# Engineering a minibinder against rice coatomer subunit delta-2

Target, the MHD domain of coatomer subunit delta-2 from Oryza sativa subsp. japonica: SDPVTVTIEEKLNVTVKRDGGVNNFDVQGTLALQVLNDTDGFIQLQIENQDVPGLSFKTHPNINKDLFNSQQVVGAKDPNRPFPSGQNETPLVKWRIHGMDESSLPLSVNCWPSVSGNETYVNIEYEAAEMFDLHNVVISIPLPALREAPSVRQIDGEWRYDSRNSVLEWSILLIDQSNRSGSMEFVVPPADPSTFFPISIGFSASSTFSDLKVTGIRPLKDGNPPKYSQRARLVTANYQVV

Starting minibinder, 76 residues: MATFKVDISSLSEEKKAELRAYMEESPDPDQTALYIIFDLLEDDEDEDSIPVYKQAEALLINSGWGWAADELELIE

Folding the sequences together gives this model.
Amino acid sequence: SDPVTVTIEEKLNVTVKRDGGVNNFDVQGTLALQVLNDTDGFIQLQIENQDVPGLSFKTHPNINKDLFNSQQVVGAKDPNRPFPSGQNETPLVKWRIHGMDESSLPLSVNCWPSVSGNETYVNIEYEAAEMFDLHNVVISIPLPALREAPSVRQIDGEWRYDSRNSVLEWSILLIDQSNRSGSMEFVVPPADPSTFFPISIGFSASSTFSDLKVTGIRPLKDGNPPKYSQRARLVTANYQVV
Amino acid sequence: MATFKVDISSLSEEKKAELRAYMEESPDPDQTALYIIFDLLEDDEDEDSIPVYKQAEALLINSGWGWAADELELIE
Repeated sequence: SDPVTVTIEEKLNVTVKRDGGVNNFDVQGTLALQVLNDTDGFIQLQIENQDVPGLSFKTHPNINKDLFNSQQVVGAKDPNRPFPSGQNETPLVKWRIHGMDESSLPLSVNCWPSVSGNETYVNIEYEAAEMFDLHNVVISIPLPALREAPSVRQIDGEWRYDSRNSVLEWSILLIDQSNRSGSMEFVVPPADPSTFFPISIGFSASSTFSDLKVTGIRPLKDGNPPKYSQRARLVTANYQVV
Repeated sequence: MATFKVDISSLSEEKKAELRAYMEESPDPDQTALYIIFDLLEDDEDEDSIPVYKQAEALLINSGWGWAADELELIE
């Protein structure tokens, strides 16, 4: 219902090795603008963000890059052409963060399969960084082909066996200060430890690495600053333990 | 829909390989290829990158506020 809506989204791409180390740790962010009416698009956005090593910005070519670089203001090169209006969002600014070390990962998952006798015991643990509250966490572990569901012995969260895809899904609705670590143990018939990888991880958060935000919106024409709403989120695009 | 061409022949083989790697990492390369070229080369001070970056910039401007082209051909 506000005439201007700002959406800030960071997509997280992570590949970590089962024995430690990071193959890939990449964040790609987007600031997108939705304007209801053509007259609402004659605006400039003031932004700010945390000083994060490895953060770099790109602006759409129709954005005044000198204004962005000198004042952190997002405005069109041609002030007589408004930002487009309608139901679709218009991405205006993109960024990447590279060179982050393993300590910055929102969620670490370790998995220890152990073959003993006629069984394989699999212990899995997560640890979550204090910086993020993580929503709708799903940890998906590949399984050997089974005739019946695995025997889940202990779990902090919920589980579901997807027999069609031979995957055990471990779900936690919210990870916050009360449950920064958790575990699961299940048993299957004997299987090579490599069978349980790659583990796929999905989640979202309302915090972002850059903490980029719009702090004000200014009209280019006479009038009051427009009302606006803004939301930010971090979502996993790819997050695997290989 | 228009087929856009970007001539990347002026780039070193190292930079061409870097561009290909970025495109392979993209979950939607057809929709982001033009932006990937623009993103990779905008801050590159190598004079051989300027003509490629200017091509990508012009195509992005012609798309309005888009970040992709309908169809893109790289000329190597």

The site on the target combines strands, which carry Lys58, Thr59, Leu92, Lys94 and Arg96, with loops that include His60 to Ile63 and Pro82 to Pro84. All structures here, and all verdicts on whether binding rises, falls or holds, come from computation rather than measurement. Each trial modifies the parent sequence, meaning the best binder so far, and is compared with it.

## Helix 2, the following loop and the scaffold

Trial 1 puts glutamine in place of both Phe38 and Asp39 in helix 2, and methionine in place of Glu57 in helix 3. The starting binder has no reliable placement on the target, so their contacts are unknown. The predicted effect is negative. The variant cannot be placed reliably either, which leaves the loss unexplained.

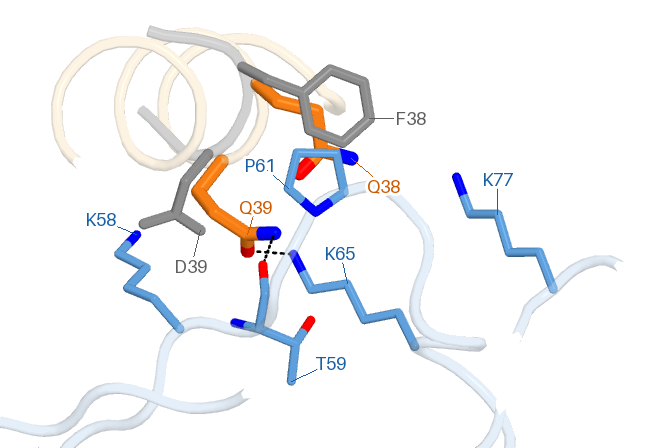
Glutamine in place of Phe38 and Asp39, with the old binder overlaid on the new pose: old side chains gray, new ones orange, and target Lys58, Thr59, Pro61, Lys65 and Lys77 blue. These views use one predicted model apiece and draw its polar contacts as dashes; the text follows the consensus of the predictions, so the two can differ.

Trial 2 tests aspartate in place of Glu42, a loop residue just after helix 2 whose contacts are also unknown. Predicted affinity is higher, and Asp42 enters the parent sequence. It keeps the negative charge on a shorter side chain and grazes target Lys58, too faint a contact to explain the gain.

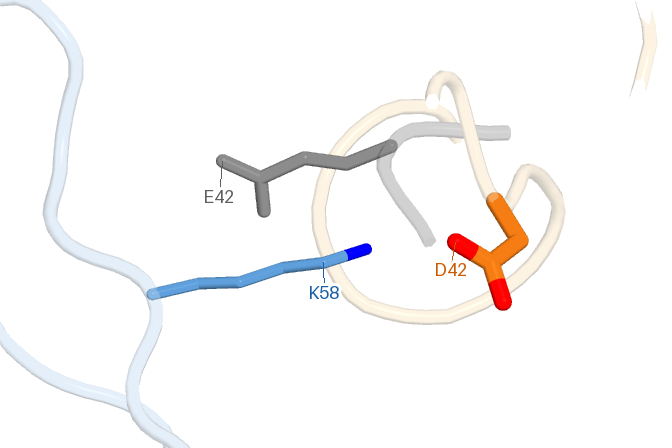
Aspartate in place of Glu42 near target Lys58, with the old binder overlaid.

Trial 3 puts lysine in place of Ala2, isoleucine in place of Thr3 in strand 1, and asparagine in place of loop residue Ser26. None has a steady contact with the target. The variant underperforms in silico and loses its reliable placement, perhaps through an indirect effect on the fold.

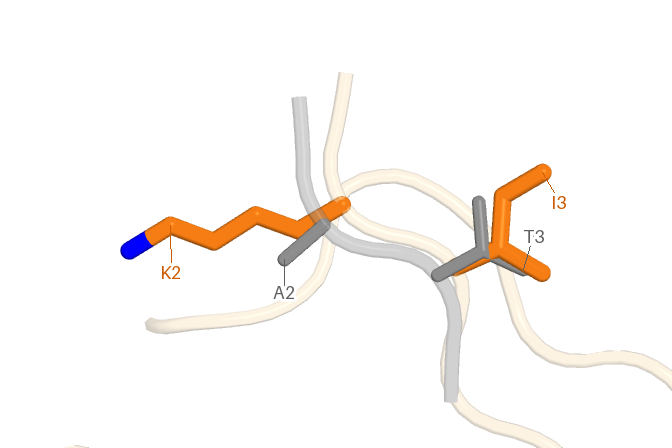
Lysine in place of Ala2 and isoleucine in place of Thr3.

Trial 4 tests valine in place of Ile37, a helix 2 residue that rests against target Pro61 and shares a backbone hydrogen bond with target Lys58. Predicted affinity is about the same, and Ile37 stays. Valine still meets the proline, suggesting that either branched hydrophobic side chain can cover its ring.

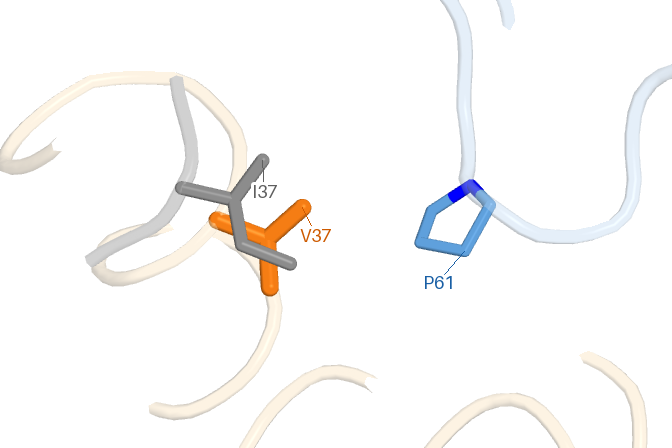
Valine in place of Ile37 beside target Pro61.

Trial 5 combines lysine in place of Ala2, leucine in place of Ala33 in helix 2, and arginine in place of Lys54 in helix 3. None of the old residues consistently touches the target. The predicted effect is slightly positive, and all three substitutions are kept. The new residues also lack steady contacts, so the source of this small gain is unclear.

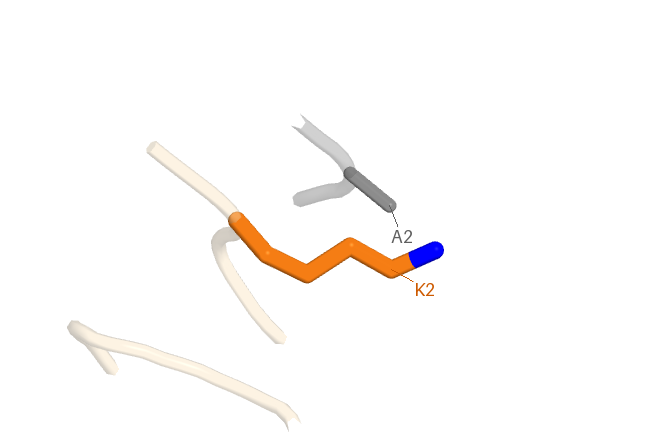
Lysine in place of Ala2.

Trial 6 puts alanine in place of Glu24 in helix 1, valine in place of Ile37, and tyrosine in place of loop residue Ile50. Only Ile37 engages the target, through its backbone bond with target Lys58. The variant performs much like the parent sequence in silico and is set aside. Valine preserves that bond, while the other two positions remain without partners.

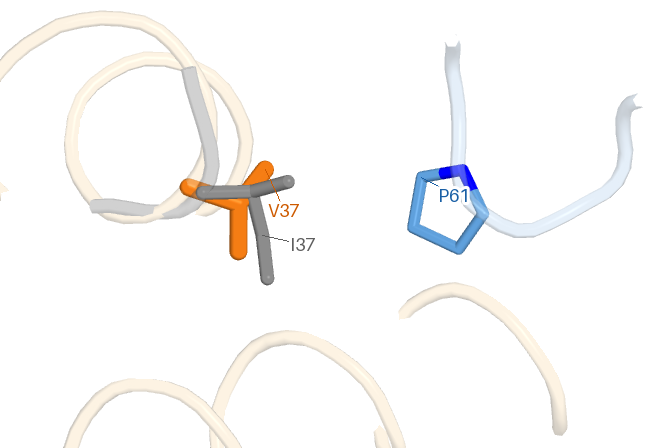
Valine in place of Ile37, with target Pro61.

## Facing the target's strands and loops

Trial 7 puts threonine in place of Phe38 and leucine in place of both Glu57 and Trp65. Phe38 lies against target Lys58, Thr59, His60 and Lys94, and Glu57 against target Pro61. Trp65, in the loop after helix 3, nestles among target residues including His60, Ile63, Ala76, Phe83, Pro84 and Leu92. Predicted affinity is far lower, and no dependable pose remains. Removing two aromatic rings plausibly costs much buried surface, although the three effects cannot be separated.

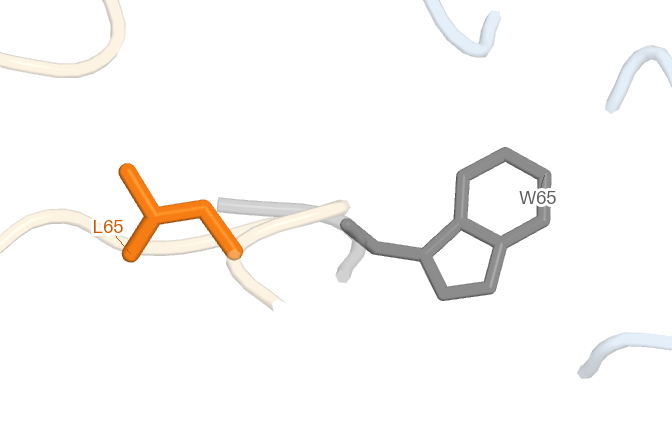
Leucine in place of Trp65, with the old binder overlaid.

Trial 8 tests glutamine in place of Asp42, which only brushes target Lys58. The predicted effect is neutral, so Asp42 remains. Gln42 gains a backbone hydrogen bond with that lysine while binder Ile37 and Leu41 lose theirs. In this parent sequence, the charge at position 42 appears to contribute little.

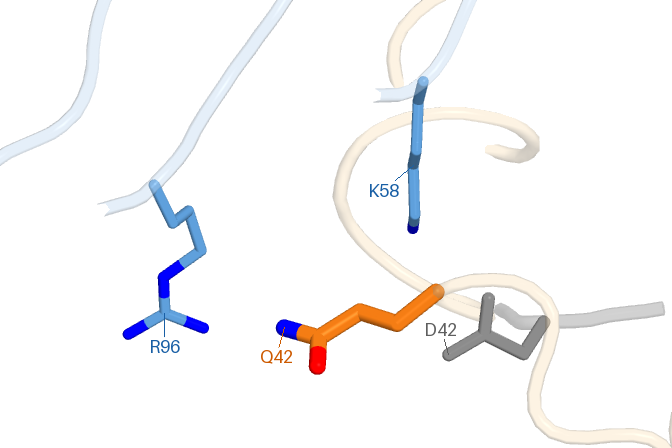
Glutamine in place of Asp42 near target Lys58 and Arg96, with the old binder overlaid.

Trial 9 puts asparagine in place of Asp30 in helix 2, histidine in place of Ile50, and lysine in place of Glu71 in strand 2. None makes a lasting target contact. The variant is expected to be a far stronger binder and becomes the parent sequence.

The new residues make no lasting contacts either, but the interface changes elsewhere. Binder Glu47 forms a salt bridge with target Lys58, binder Leu60 meets target His60, and binder Trp67 hydrogen bonds to target Thr90, while some other contacts lapse. Reducing the binder's considerable negative charge may alter how it settles on the site, but no single substitution can be credited.

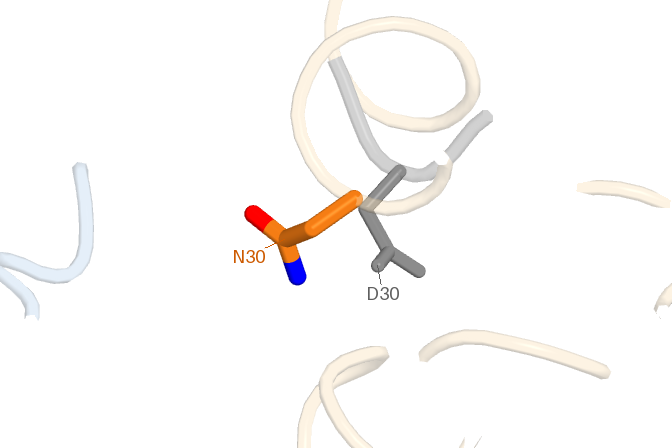
Asparagine in place of Asp30.

Trial 10 tests tyrosine in place of Asp42, which now forms salt bridges with target Lys58 and Arg96. The predicted effect is negative. Tyrosine leans on both basic residues and hydrogen bonds to target Ser56, but these contacts probably fail to repay the lost charge pairing. The earlier tolerance of glutamine fits this reading, since Asp42 then had no salt bridges to lose.

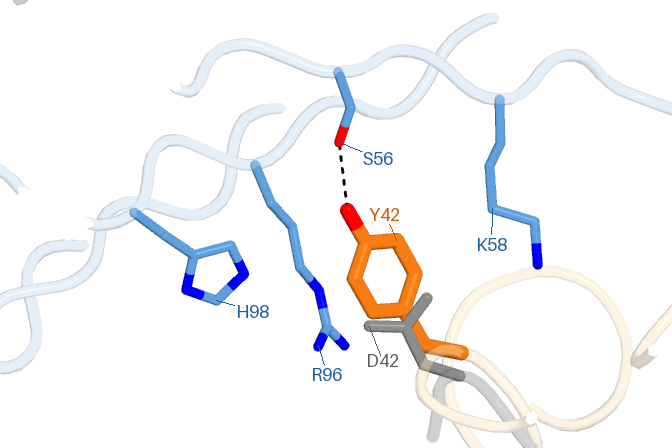
Tyrosine in place of Asp42 among target Ser56, Lys58, Arg96 and His98.

## The loop after helix 3 and the face of helix 2

Trial 11 puts alanine in place of Asp39, serine in place of Ile61 in helix 3, and histidine in place of Trp65. Asp39 pairs with target Arg96, Ile61 covers target Pro61, and Trp65 occupies the pocket around target Phe83. The variant underperforms in silico by a wide margin. The binder shifts, and all three new residues make only glancing contacts. Losing a salt bridge and losing hydrophobic packing may both contribute.

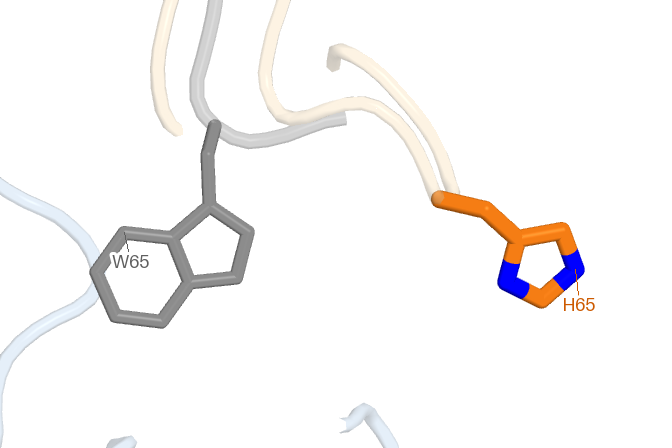
Histidine in place of Trp65, with the old binder overlaid.

Trial 12 tests serine in place of Trp67, a loop residue that touches target Pro84 and Asn88 and hydrogen bonds to target Thr90. Predicted affinity hardly changes, and the parent sequence stands. Serine has no steady partner, while binder Phe38 gains contacts with target His60, Pro91 and Arg96. Either the Trp67 contacts are worth little or these gains offset their loss.

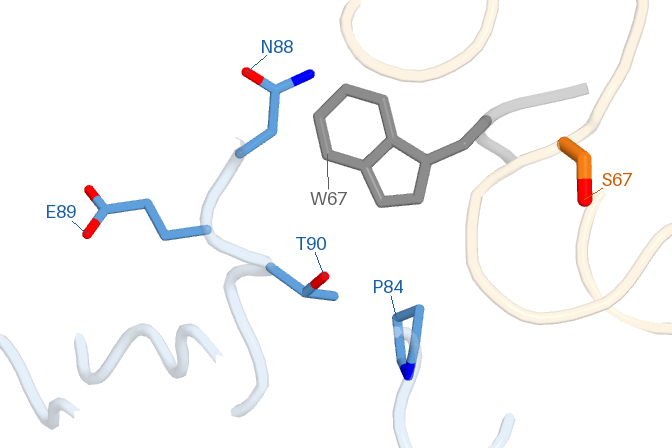
Serine in place of Trp67 near target Pro84, Asn88, Glu89 and Thr90.

Trial 13 combines aspartate in place of Phe38, histidine in place of Leu60 in helix 3, and tyrosine in place of Trp67. Phe38 lies on target Lys58, Thr59 and Lys94, Leu60 on target His60 and Pro61, and Trp67 on target Pro84 and Asn88. The result is expected to be a far weaker binder, and its placement becomes uncertain. Since position 67 tolerates serine, suspicion falls on the polar replacements at 38 and 60.

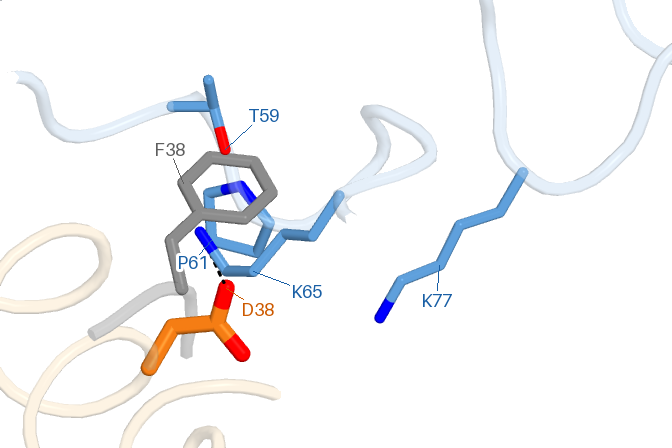
Aspartate in place of Phe38 near target Thr59, Pro61, Lys65 and Lys77, with the old binder overlaid.

Trial 14 puts leucine in place of Phe38, which has a backbone hydrogen bond with target Lys58 in addition to the packing just described. The predicted effect is strongly negative, and the binder again has no dependable pose. This lone substitution suggests that hydrophobicity is insufficient here. A broad, flat ring probably covers the hydrocarbon stems of the target's lysines in a way that branched leucine cannot.

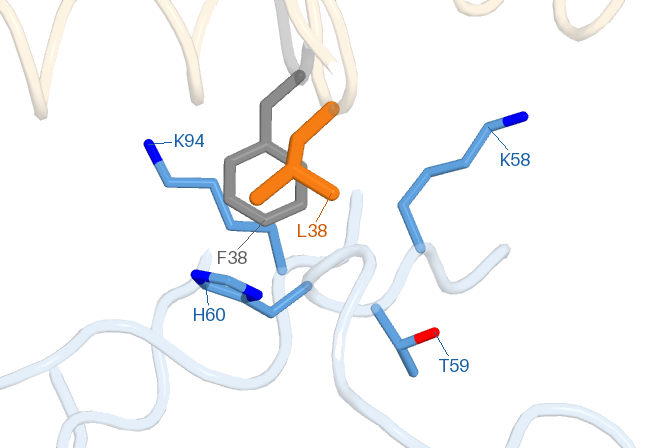
Leucine in place of Phe38 beside target Lys58, Thr59, His60 and Lys94.

Trial 15 puts glutamate in place of Lys2, alanine in place of Leu33, and proline in place of loop residue Glu47. Only Glu47 has a steady contact, its salt bridge with target Lys58. Predicted affinity is lower. Proline finds no partner, and binder Asp42 also loses its bridge to that lysine. Lost charge pairing and a constrained loop are plausible causes, though the other substitutions may share responsibility.

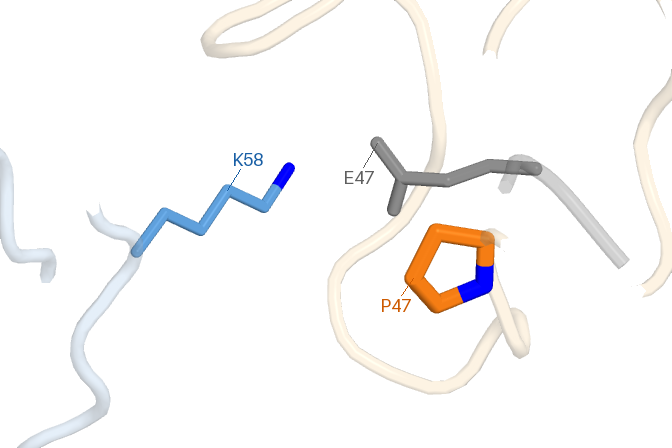
Proline in place of Glu47 near target Lys58.

Trial 16 tests asparagine in place of Trp65, which contacts target His60, Asn62, Ile63, Ala76, Phe83, Pro84 and Leu92. The variant underperforms in silico. Asn65 has no lasting contact, and the binder shifts, forming backbone hydrogen bonds with target Asn62 and Arg81. A small polar amide seems poorly suited to this largely hydrophobic pocket.

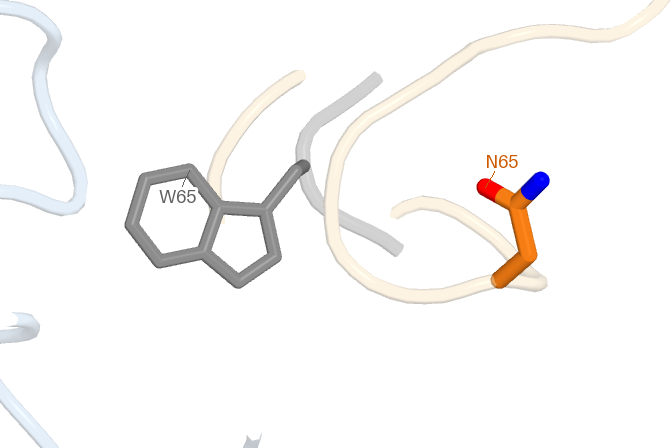
Asparagine in place of Trp65, with the old binder overlaid.

Trial 17 puts phenylalanine in place of Trp65, in the same pocket. The predicted effect is roughly neutral, and Trp65 stays. Phenylalanine reaches all the same target residues, plus target Thr90. The pocket thus appears to favor aromatic bulk without requiring tryptophan's larger ring system or its hydrogen bond donor.

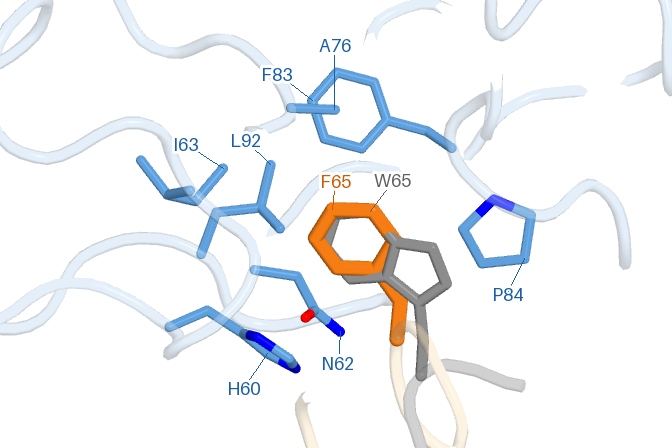
Phenylalanine in place of Trp65 among target His60, Asn62, Ile63, Ala76, Phe83, Pro84 and Leu92.

Trial 18 combines aspartate in place of Phe38, glutamine in place of Asp42, and valine in place of Trp67. Phe38 covers target Lys58, Thr59 and Lys94, Asp42 pairs with target Lys58 and Arg96, and Trp67 meets target Pro84, Asn88 and Thr90. Predicted affinity is far lower. Asp38 retains only target Lys58, Gln42 trades the salt bridges for a hydrogen bond to target Arg96, and Val67 has no steady partner. The effects are entangled, but an acid at 38 seems a poor substitute for the ring, even beside lysines.

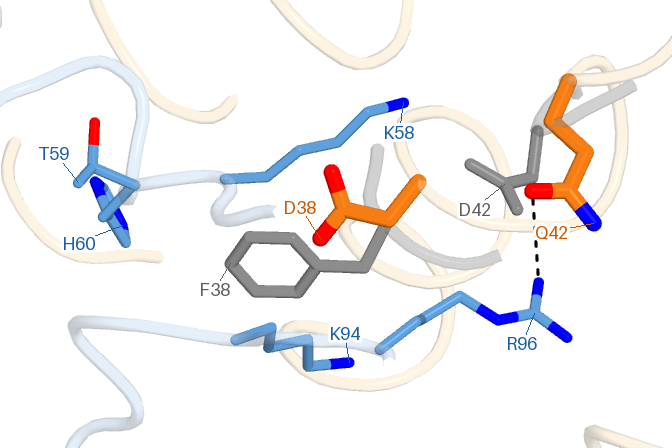
Aspartate in place of Phe38 and glutamine in place of Asp42, with target Lys58, Thr59, His60, Lys94 and Arg96.

## The interface as a whole

The best design comes from trial 9 and carries Lys2, Asn30, Leu33, Asp42, His50, Arg54 and Lys71. It far outperforms the starting binder in silico, although confidence in its modelled interface is only moderate.

Final sequence: MKTFKVDISSLSEEKKAELRAYMEESPDPNQTLLYIIFDLLDDDEDEDSHPVYRQAEALLINSGWGWAADKLELIE

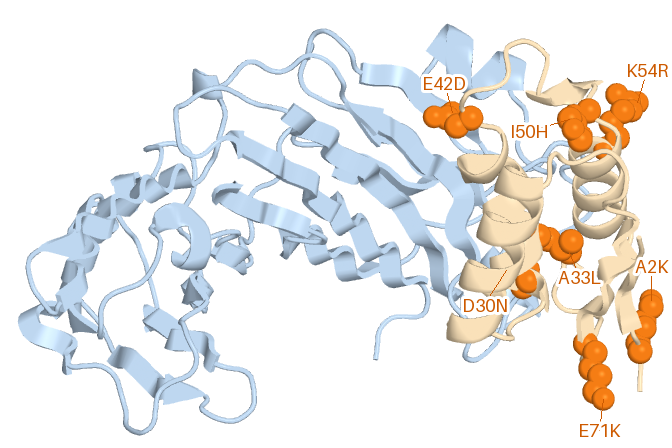
The final complex, with the target pale blue, the binder pale orange and the side chains that differ from the start as orange spheres.

The predictions favor two aromatic anchors on the binder. Position 38 calls for phenylalanine against target Lys58, Thr59 and Lys94, and even leucine is very costly. Position 65 accepts tryptophan or phenylalanine in the pocket around target Ile63, Phe83 and Leu92. By contrast, Trp67 is replaceable despite its contacts.

Around these anchors, the favored model has binder Leu34, Ile37, Leu60 and Ile61 providing hydrophobic cover for target His60 and Pro61, with valine tolerated at 37. Binder Asp39, Asp42 and Glu47 supply acidic partners for target Lys58 and Arg96. Of these supporting positions, only 37 and 42 are tested alone, so the others' roles are less certain.

The predictions argue against small or polar residues at either anchor and against removing acids that form salt bridges. They also favor exploring the surrounding scaffold, since the largest computed gain comes from substitutions that make no steady contact with the target.